A methionine lies at the centre of the binding site on the target, a SiaC family regulatory phosphoprotein domain-containing protein from Bacillota. With two phenylalanines and an isoleucine, it forms a hydrophobic patch on a mostly helical surface bordered by charged residues.

Target sequence, which may be one domain of the protein: MERLYIERTKSTPEIDFDPSNNILKISGQSYPENAFKFYEPIFQWVDDYIKEIQGELLIEIEFKMPYINSSSSKCIIMLLDKFQEAFDSGKDIIINWYYDEENESTIECAEEFKEDLTLPFNLLDCRR

Starting minibinder, 64 residues: MSPAVRRLVKRIRRVGPDDAPTLEYLAREVERFVRELGLTPEELRAGTEPLLEAQGRIEAYEAQ

Here is the predicted structure of the unmutated complex.
Amino acid sequence: MERLYIERTKSTPEIDFDPSNNILKISGQSYPENAFKFYEPIFQWVDDYIKEIQGELLIEIEFKMPYINSSSSKCIIMLLDKFQEAFDSGKDIIINWYYDEENESTIECAEEFKEDLTLPFNLLDCRR
Amino acid sequence: MSPAVRRLVKRIRRVGPDDAPTLEYLAREVERFVRELGLTPEELRAGTEPLLEAQGRIEAYEAQ
Repeated sequence: MERLYIERTKSTPEIDFDPSNNILKISGQSYPENAFKFYEPIFQWVDDYIKEIQGELLIEIEFKMPYINSSSSKCIIMLLDKFQEAFDSGKDIIINWYYDEENESTIECAEEFKEDLTLPFNLLDCRR
Repeated sequence: MSPAVRRLVKRIRRVGPDDAPTLEYLAREVERFVRELGLTPEELRAGTEPLLEAQGRIEAYEAQ
């Protein structure tokens, strides 16, 4: 299956989901006027990706999102549910969520997302 | 009930009355679960009853 690349804009994150190395990256702010329209093709790609991956290779998902509005947060929760579903099925998955220590809201946001998950979820300082 | 179905039901129950697109997506997720995972009759009711309740709240909100 093909790499999913969506260029960053002022209001939407860069998406770089590379199935050749199983590293999936989301970086940038998210406050699109229609969050569902932006995220739905990403959901579809992830559904297809999880069905196609085989073997025991580690899947790494990297989040570097300094701001996420309410509607985007709902979409991120659904995205995380998909990775949790894959983890529950036996896939080897880790989430690395980067925060900026000087931006406390990014830490609080990431902690809220982590609360509902059981897969490995690391909160990492982006300056490291 | 499987953890995945429990999470799906939780998301459906939290859909706000102004958020029809999210509810439409979650209805398709219930259909995907039926197609790909198979659901017991109990699990199917658990997914469909909250969808109907959320749709009712959206319809009431839109009628204001």

In the starting complex, R7, K10 and R11 of binder helix 1 faced acidic target residues, while helix 2 crossed the patch around the methionine, M78. Each candidate was compared with the best design up to that point, called the parent sequence. All structures and binding outcomes described here were computed, and none was measured.

## Candidate 1: R7P and D19Y

In binder helix 1, R7 lay against target Q84 and formed a salt bridge with D88; in the following loop, D19 paired with target K74. In the prediction, R7P with D19Y appeared to impair binding severely, and no reliable complex emerged. Both changes removed a paired charge, and proline may also have distorted the helix, but their effects could not be separated.

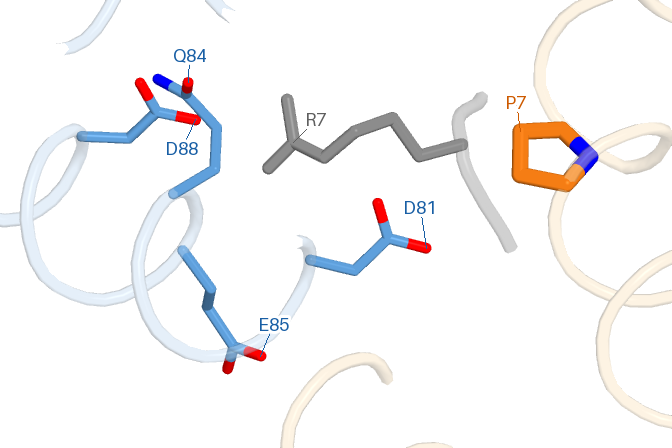
R7P laid onto the parent pose, with the old side chain in gray, the new one in orange and target D81, Q84, E85 and D88 in blue. Each close-up shows one of several predicted models, with close polar atoms joined by dashes; some don't hold up in repeat predictions, and the text doesn't count them.

## Candidate 2: E29D

E29D shortened a binder glutamate in helix 2 that paired with target K82 and lay near the like-charged D47. The change greatly weakened predicted binding, leaving the binder's placement uncertain. Because the charge was preserved, the reach of the side chain probably mattered.

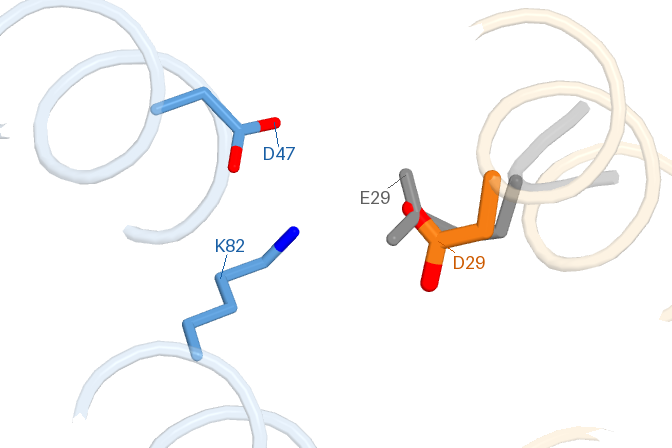
E29D laid onto the parent pose, with target D47 and K82.

## Candidate 3: R32T

Binder R32, in helix 2, formed a salt bridge with target E85 while sitting close to the positive K82. With R32T on the binder, computed binding was far down relative to the parent sequence. No dependable pose was obtained, plausibly because threonine has neither the length nor the charge to pair with E85.

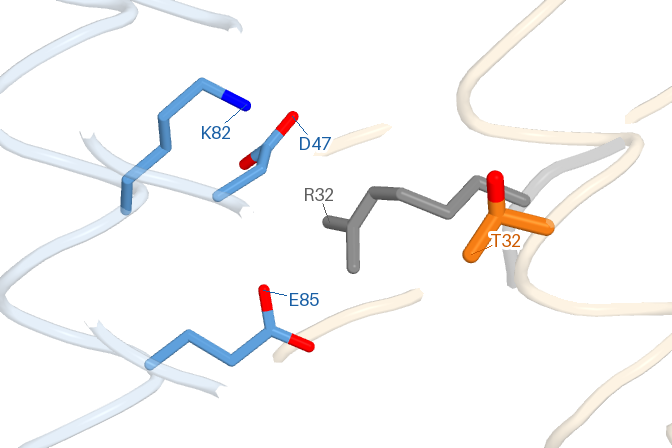
R32T with target D47, K82 and E85.

## Candidate 4: D19A

D19A removed the carboxylate through which the binder loop engaged target K74. It left a much weaker predicted binder with no well-defined position. Alanine adds no bulk, so loss of the acidic group was a likelier cause than crowding.

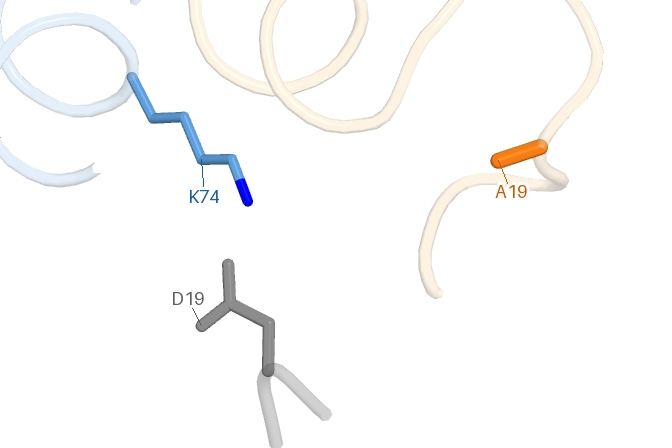
D19A laid onto the parent pose, with target K74.

## Candidate 5: R32D

R32D was tried next, reversing the binder charge that paired with target E85. Modelled binding dropped steeply, and the complex could not be placed with confidence. An aspartate here would probably be repelled by target E85 and D47, outweighing any attraction to K82.

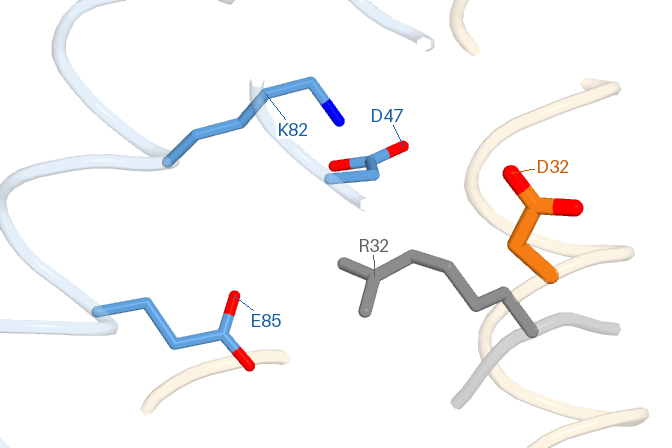
R32D with target D47, K82 and E85.

## Candidate 6: E36L

Binder E36, late in helix 2, formed a salt bridge with target K51. E36L appeared to impair predicted binding greatly, and no trustworthy interface remained. Leucine removed a negative charge and put a hydrophobic group at a polar edge. Either may have contributed, and the single salt bridge did not clearly explain so large an effect.

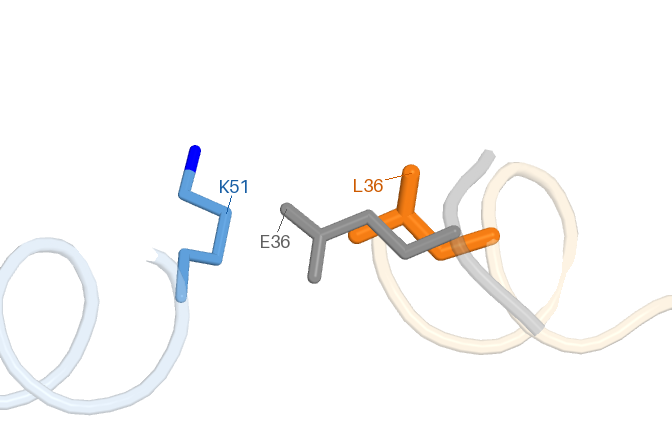
E36L with target K51.

## Candidate 7: R7Y and D19E

R7Y replaced the binder arginine that contacted target Q84 and D88, while D19E lengthened the acid paired with target K74. Together they sharply weakened computed binding, and the binder found no settled pose. Tyrosine cannot form a salt bridge as arginine does, which made R7Y the more plausible cause, although this candidate isolated neither change.

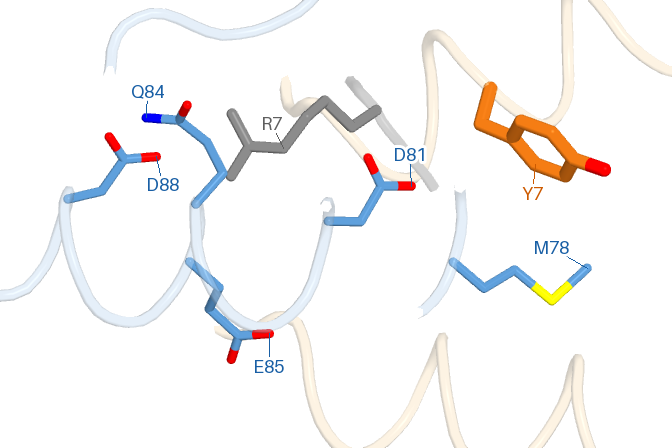
R7Y laid onto the parent pose, with target M78, D81, Q84, E85 and D88.

## Candidate 8: E29A

Binder E29 lay between an attractive target charge, K82, and a repulsive one, D47. With E29A, predicted binding was far below that of the parent sequence, and the docking was uncertain. Any relief from D47 was apparently worth less than the salt bridge to K82.

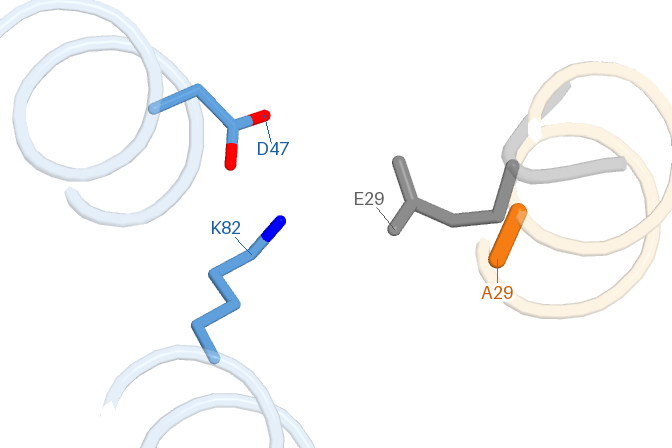
E29A with target D47 and K82.

## Candidate 9: Y25E and F33R

In binder helix 2, Y25 rested on target F36, F43 and M78 and hydrogen-bonded to K82, whereas F33 only grazed target E85. Y25E with F33R left a far weaker binder in the prediction, without a reliable pose. Placing a carboxylate against the hydrophobic patch was probably costly, though F33R may also have disturbed the binder's own packing.

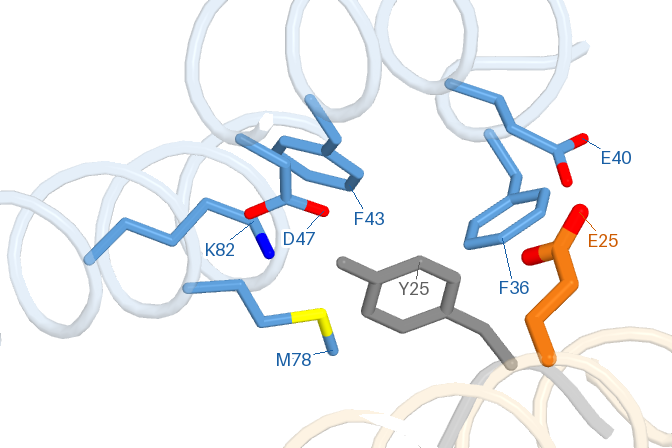
Y25E laid onto the parent pose, with target F36, E40, F43, D47, M78 and K82.

## Candidate 10: R14A

R14A was tried at a position in binder helix 1 that had no persistent contact with the target. Modelled binding rose, and the change entered the parent sequence. Alanine made no lasting contact either, so contacts did not explain the gain. Removing a positive charge from the vicinity of target K74 was one possibility.

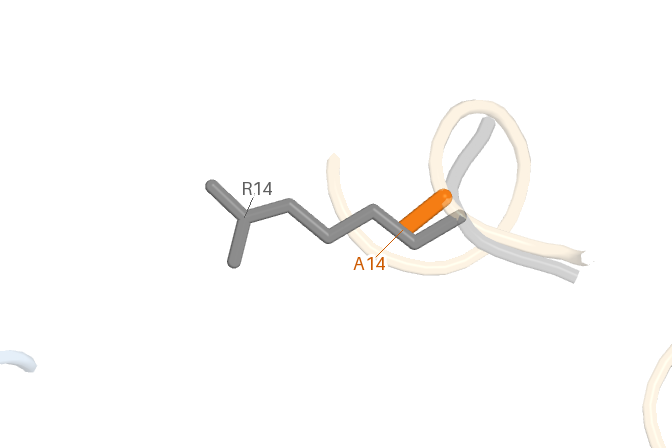
R14A, with no target residue near enough to be drawn.

## Candidate 11: E29R

E29R reversed the charge of the binder residue that paired with target K82 beside D47. It appeared to impair computed binding severely, and no credible complex formed. Arginine might have paired with D47, but it would also repel K82. Together with E29D and E29A, this suggested a need for both the charge and the length of glutamate.

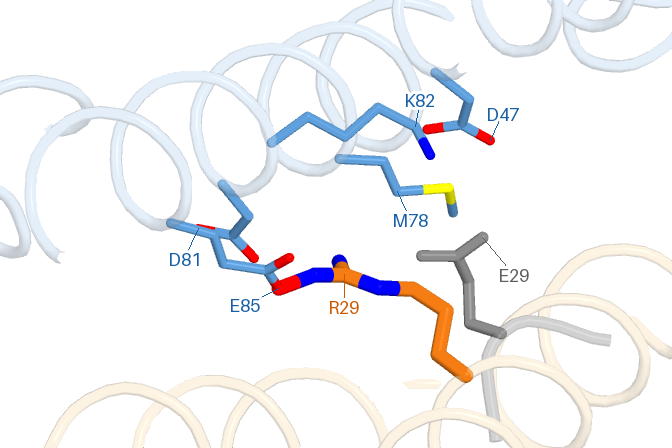
E29R with target D47, M78, D81, K82 and E85.

## Candidate 12: D19F

D19F put an aromatic ring in place of the binder loop acid that paired with target K74. It greatly weakened predicted binding and left the pose unresolved. As with alanine, a nonpolar side chain seemed unable to substitute for the charge.

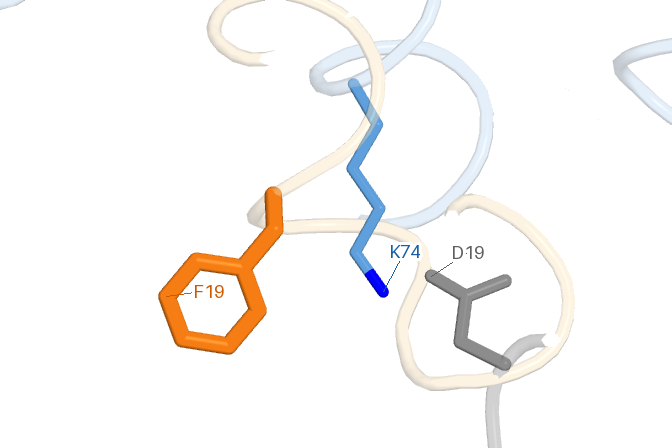
D19F laid onto the parent pose, with target K74.

## Candidate 13: T22E and Y25D

In binder helix 2, T22 touched target F36, and Y25 covered F36, F43 and M78 while hydrogen-bonding to K82. With T22E and Y25D on the binder, modelled binding was far down from the parent sequence, with no dependable placement. Burying carboxylates on a nonpolar surface strips them of water with little compensation, which probably accounted for the combined effect.

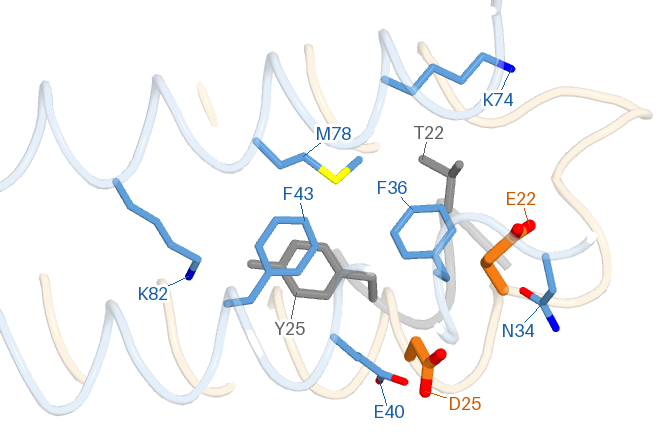
Y25D and T22E laid onto the parent pose, with target residues including F36, F43, K74, M78 and K82.

## Candidate 14: P21M

Binder P21, at the start of helix 2, lay against target F36. P21M left the design a weaker predicted binder. Methionine still contacted F36 but gained no new partner, so the contacts offered no clear explanation. Proline is well suited to the first turn of a helix, and its rigidity may have helped to position this one.

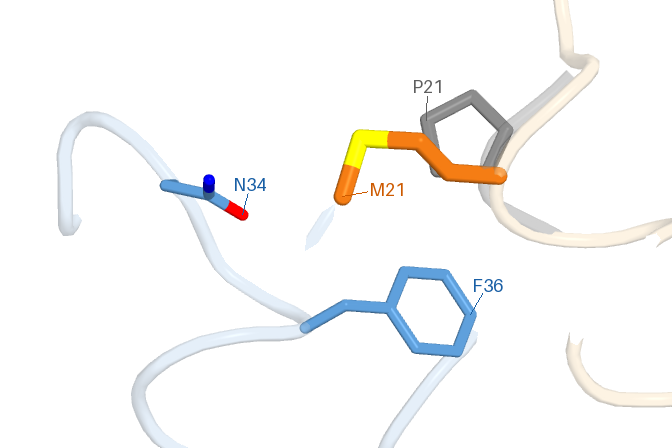
P21M with target N34 and F36.

## Candidate 15: R7E

R7E was tried alone, replacing the binder arginine that lay along target Q84 and paired with D88. Computed binding dropped sharply, and the binder's position became uncertain. Glutamate would face target D81, E85 and D88, making repulsion likely. Every candidate that replaced R7 had removed a positive charge opposite this acidic stretch.

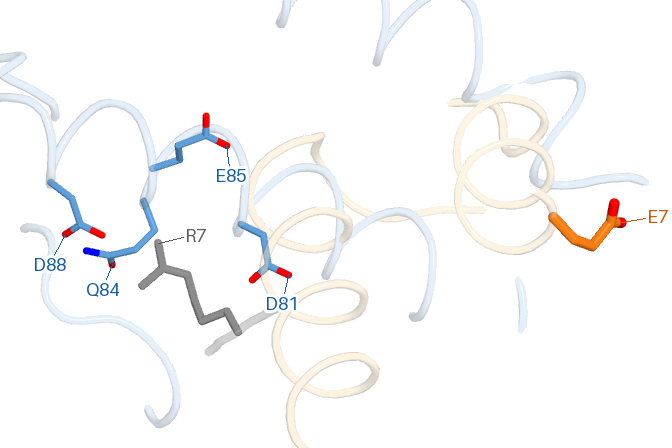
R7E laid onto the parent pose, with target D81, Q84, E85 and D88.

## Candidate 16: T22M and P50A

Binder T22 contacted target F36, while P50, in binder helix 3, had no consistent target partner. T22M with P50A appeared to improve predicted binding, and both changes joined R14A in the parent sequence.

M22 retained the F36 contact and also reached target K74 and M78, whereas A50 stayed out of the interface. Elsewhere, binder R7 gained packing against target D81, and binder R32 lost the packing and salt bridge it had made with target D47 in the parent complex. The longer, flexible methionine plausibly covered more of the hydrophobic patch, but replacing proline may also have stabilized helix 3, so neither change could be credited alone.

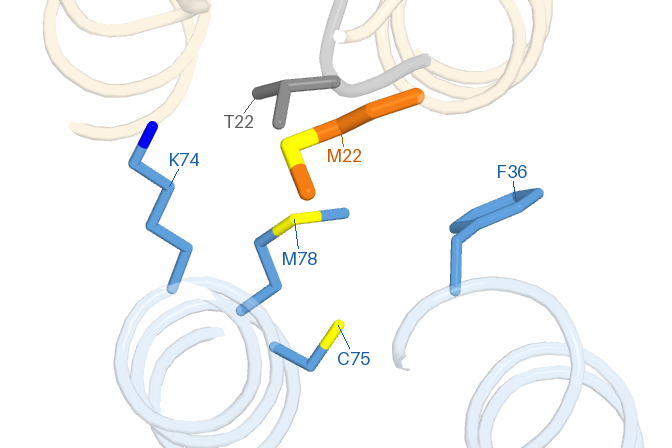
T22M with target F36, K74, C75 and M78.

## Candidate 17: A14M and R32Q

In the parent complex, binder A14 just brushed target K74, and binder R32 paired with target E85 near K82. A14M with R32Q weakened modelled binding greatly, and no reliable pose was found. Loss of the charge facing E85 would agree with R32T and R32D, although added bulk at position 14 could also have contributed.

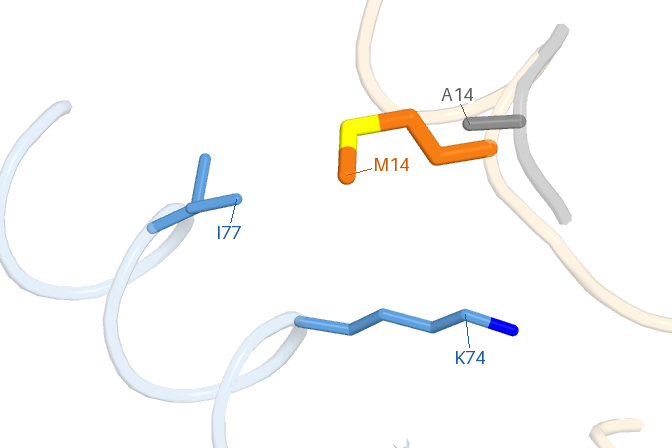
A14M with target K74 and I77.

## Candidate 18: D19E

D19E, this time alone, added a methylene group to the binder loop acid paired with target K74. It left the design a stronger predicted binder and was retained.

E19 kept the salt bridge to K74, and binder R11 gained packing against target M78. Binder R32 no longer sat close to target K82, and the bridge from binder E36 to target K51 was lost. The longer acid may have held K74 while allowing the helices to settle differently. The result also pointed to R7Y as the liability in candidate 7, although the parent sequences differed.

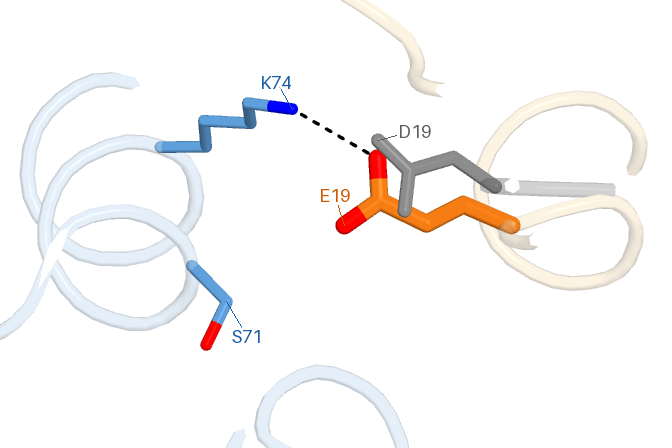
D19E with target S71 and K74.

## Best design and preferences of the site

Candidate 18 was the best design overall. It carried R14A, D19E, T22M and P50A, had a confidently modelled interface, and was predicted to bind far better than the starting design.

Final sequence: MSPAVRRLVKRIRAVGPDEAPMLEYLAREVERFVRELGLTPEELRAGTEALLEAQGRIEAYEAQ

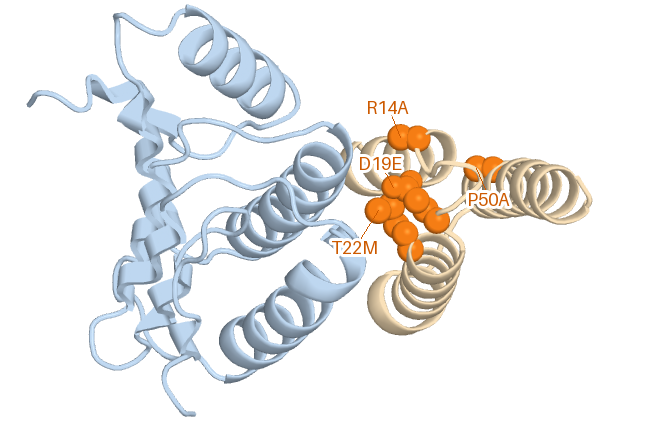
The final complex, with the target in pale blue, the binder in pale orange and the side chains that differ from the start as orange spheres.

The predictions favored a nonpolar centre surrounded by matched charges. At the centre, binder Y25 covered target F36, F43 and M78 and hydrogen-bonded to K82, supported by binder P21 on F36, L26 on M78, and M22 across both. Candidates that placed acids on this patch fared poorly, and proline was preferred to methionine at position 21.

Around the centre, the favored binder presented long basic side chains to the target's acids: R7 to D81 and D88, K10 to D116, R11 to D81 and D116, R28 to E40, and R32 to E85. Of these, only R7 and R32 were varied, and every candidate lacking either was predicted to bind far more weakly. Target K74 and K82 were best met by glutamates at binder positions 19 and 29, with aspartate tolerated only at 19. Alanine was favored at position 14, whose backbone hydrogen-bonded to target K74 in the final complex.

The predictions therefore favored keeping a tyrosine and its nonpolar neighbours over the patch, arginines at 7 and 32, and glutamates at 19 and 29. They argued against neutralizing or reversing those charges, and against leucine at 36, even though the salt bridge made by E36 did not persist.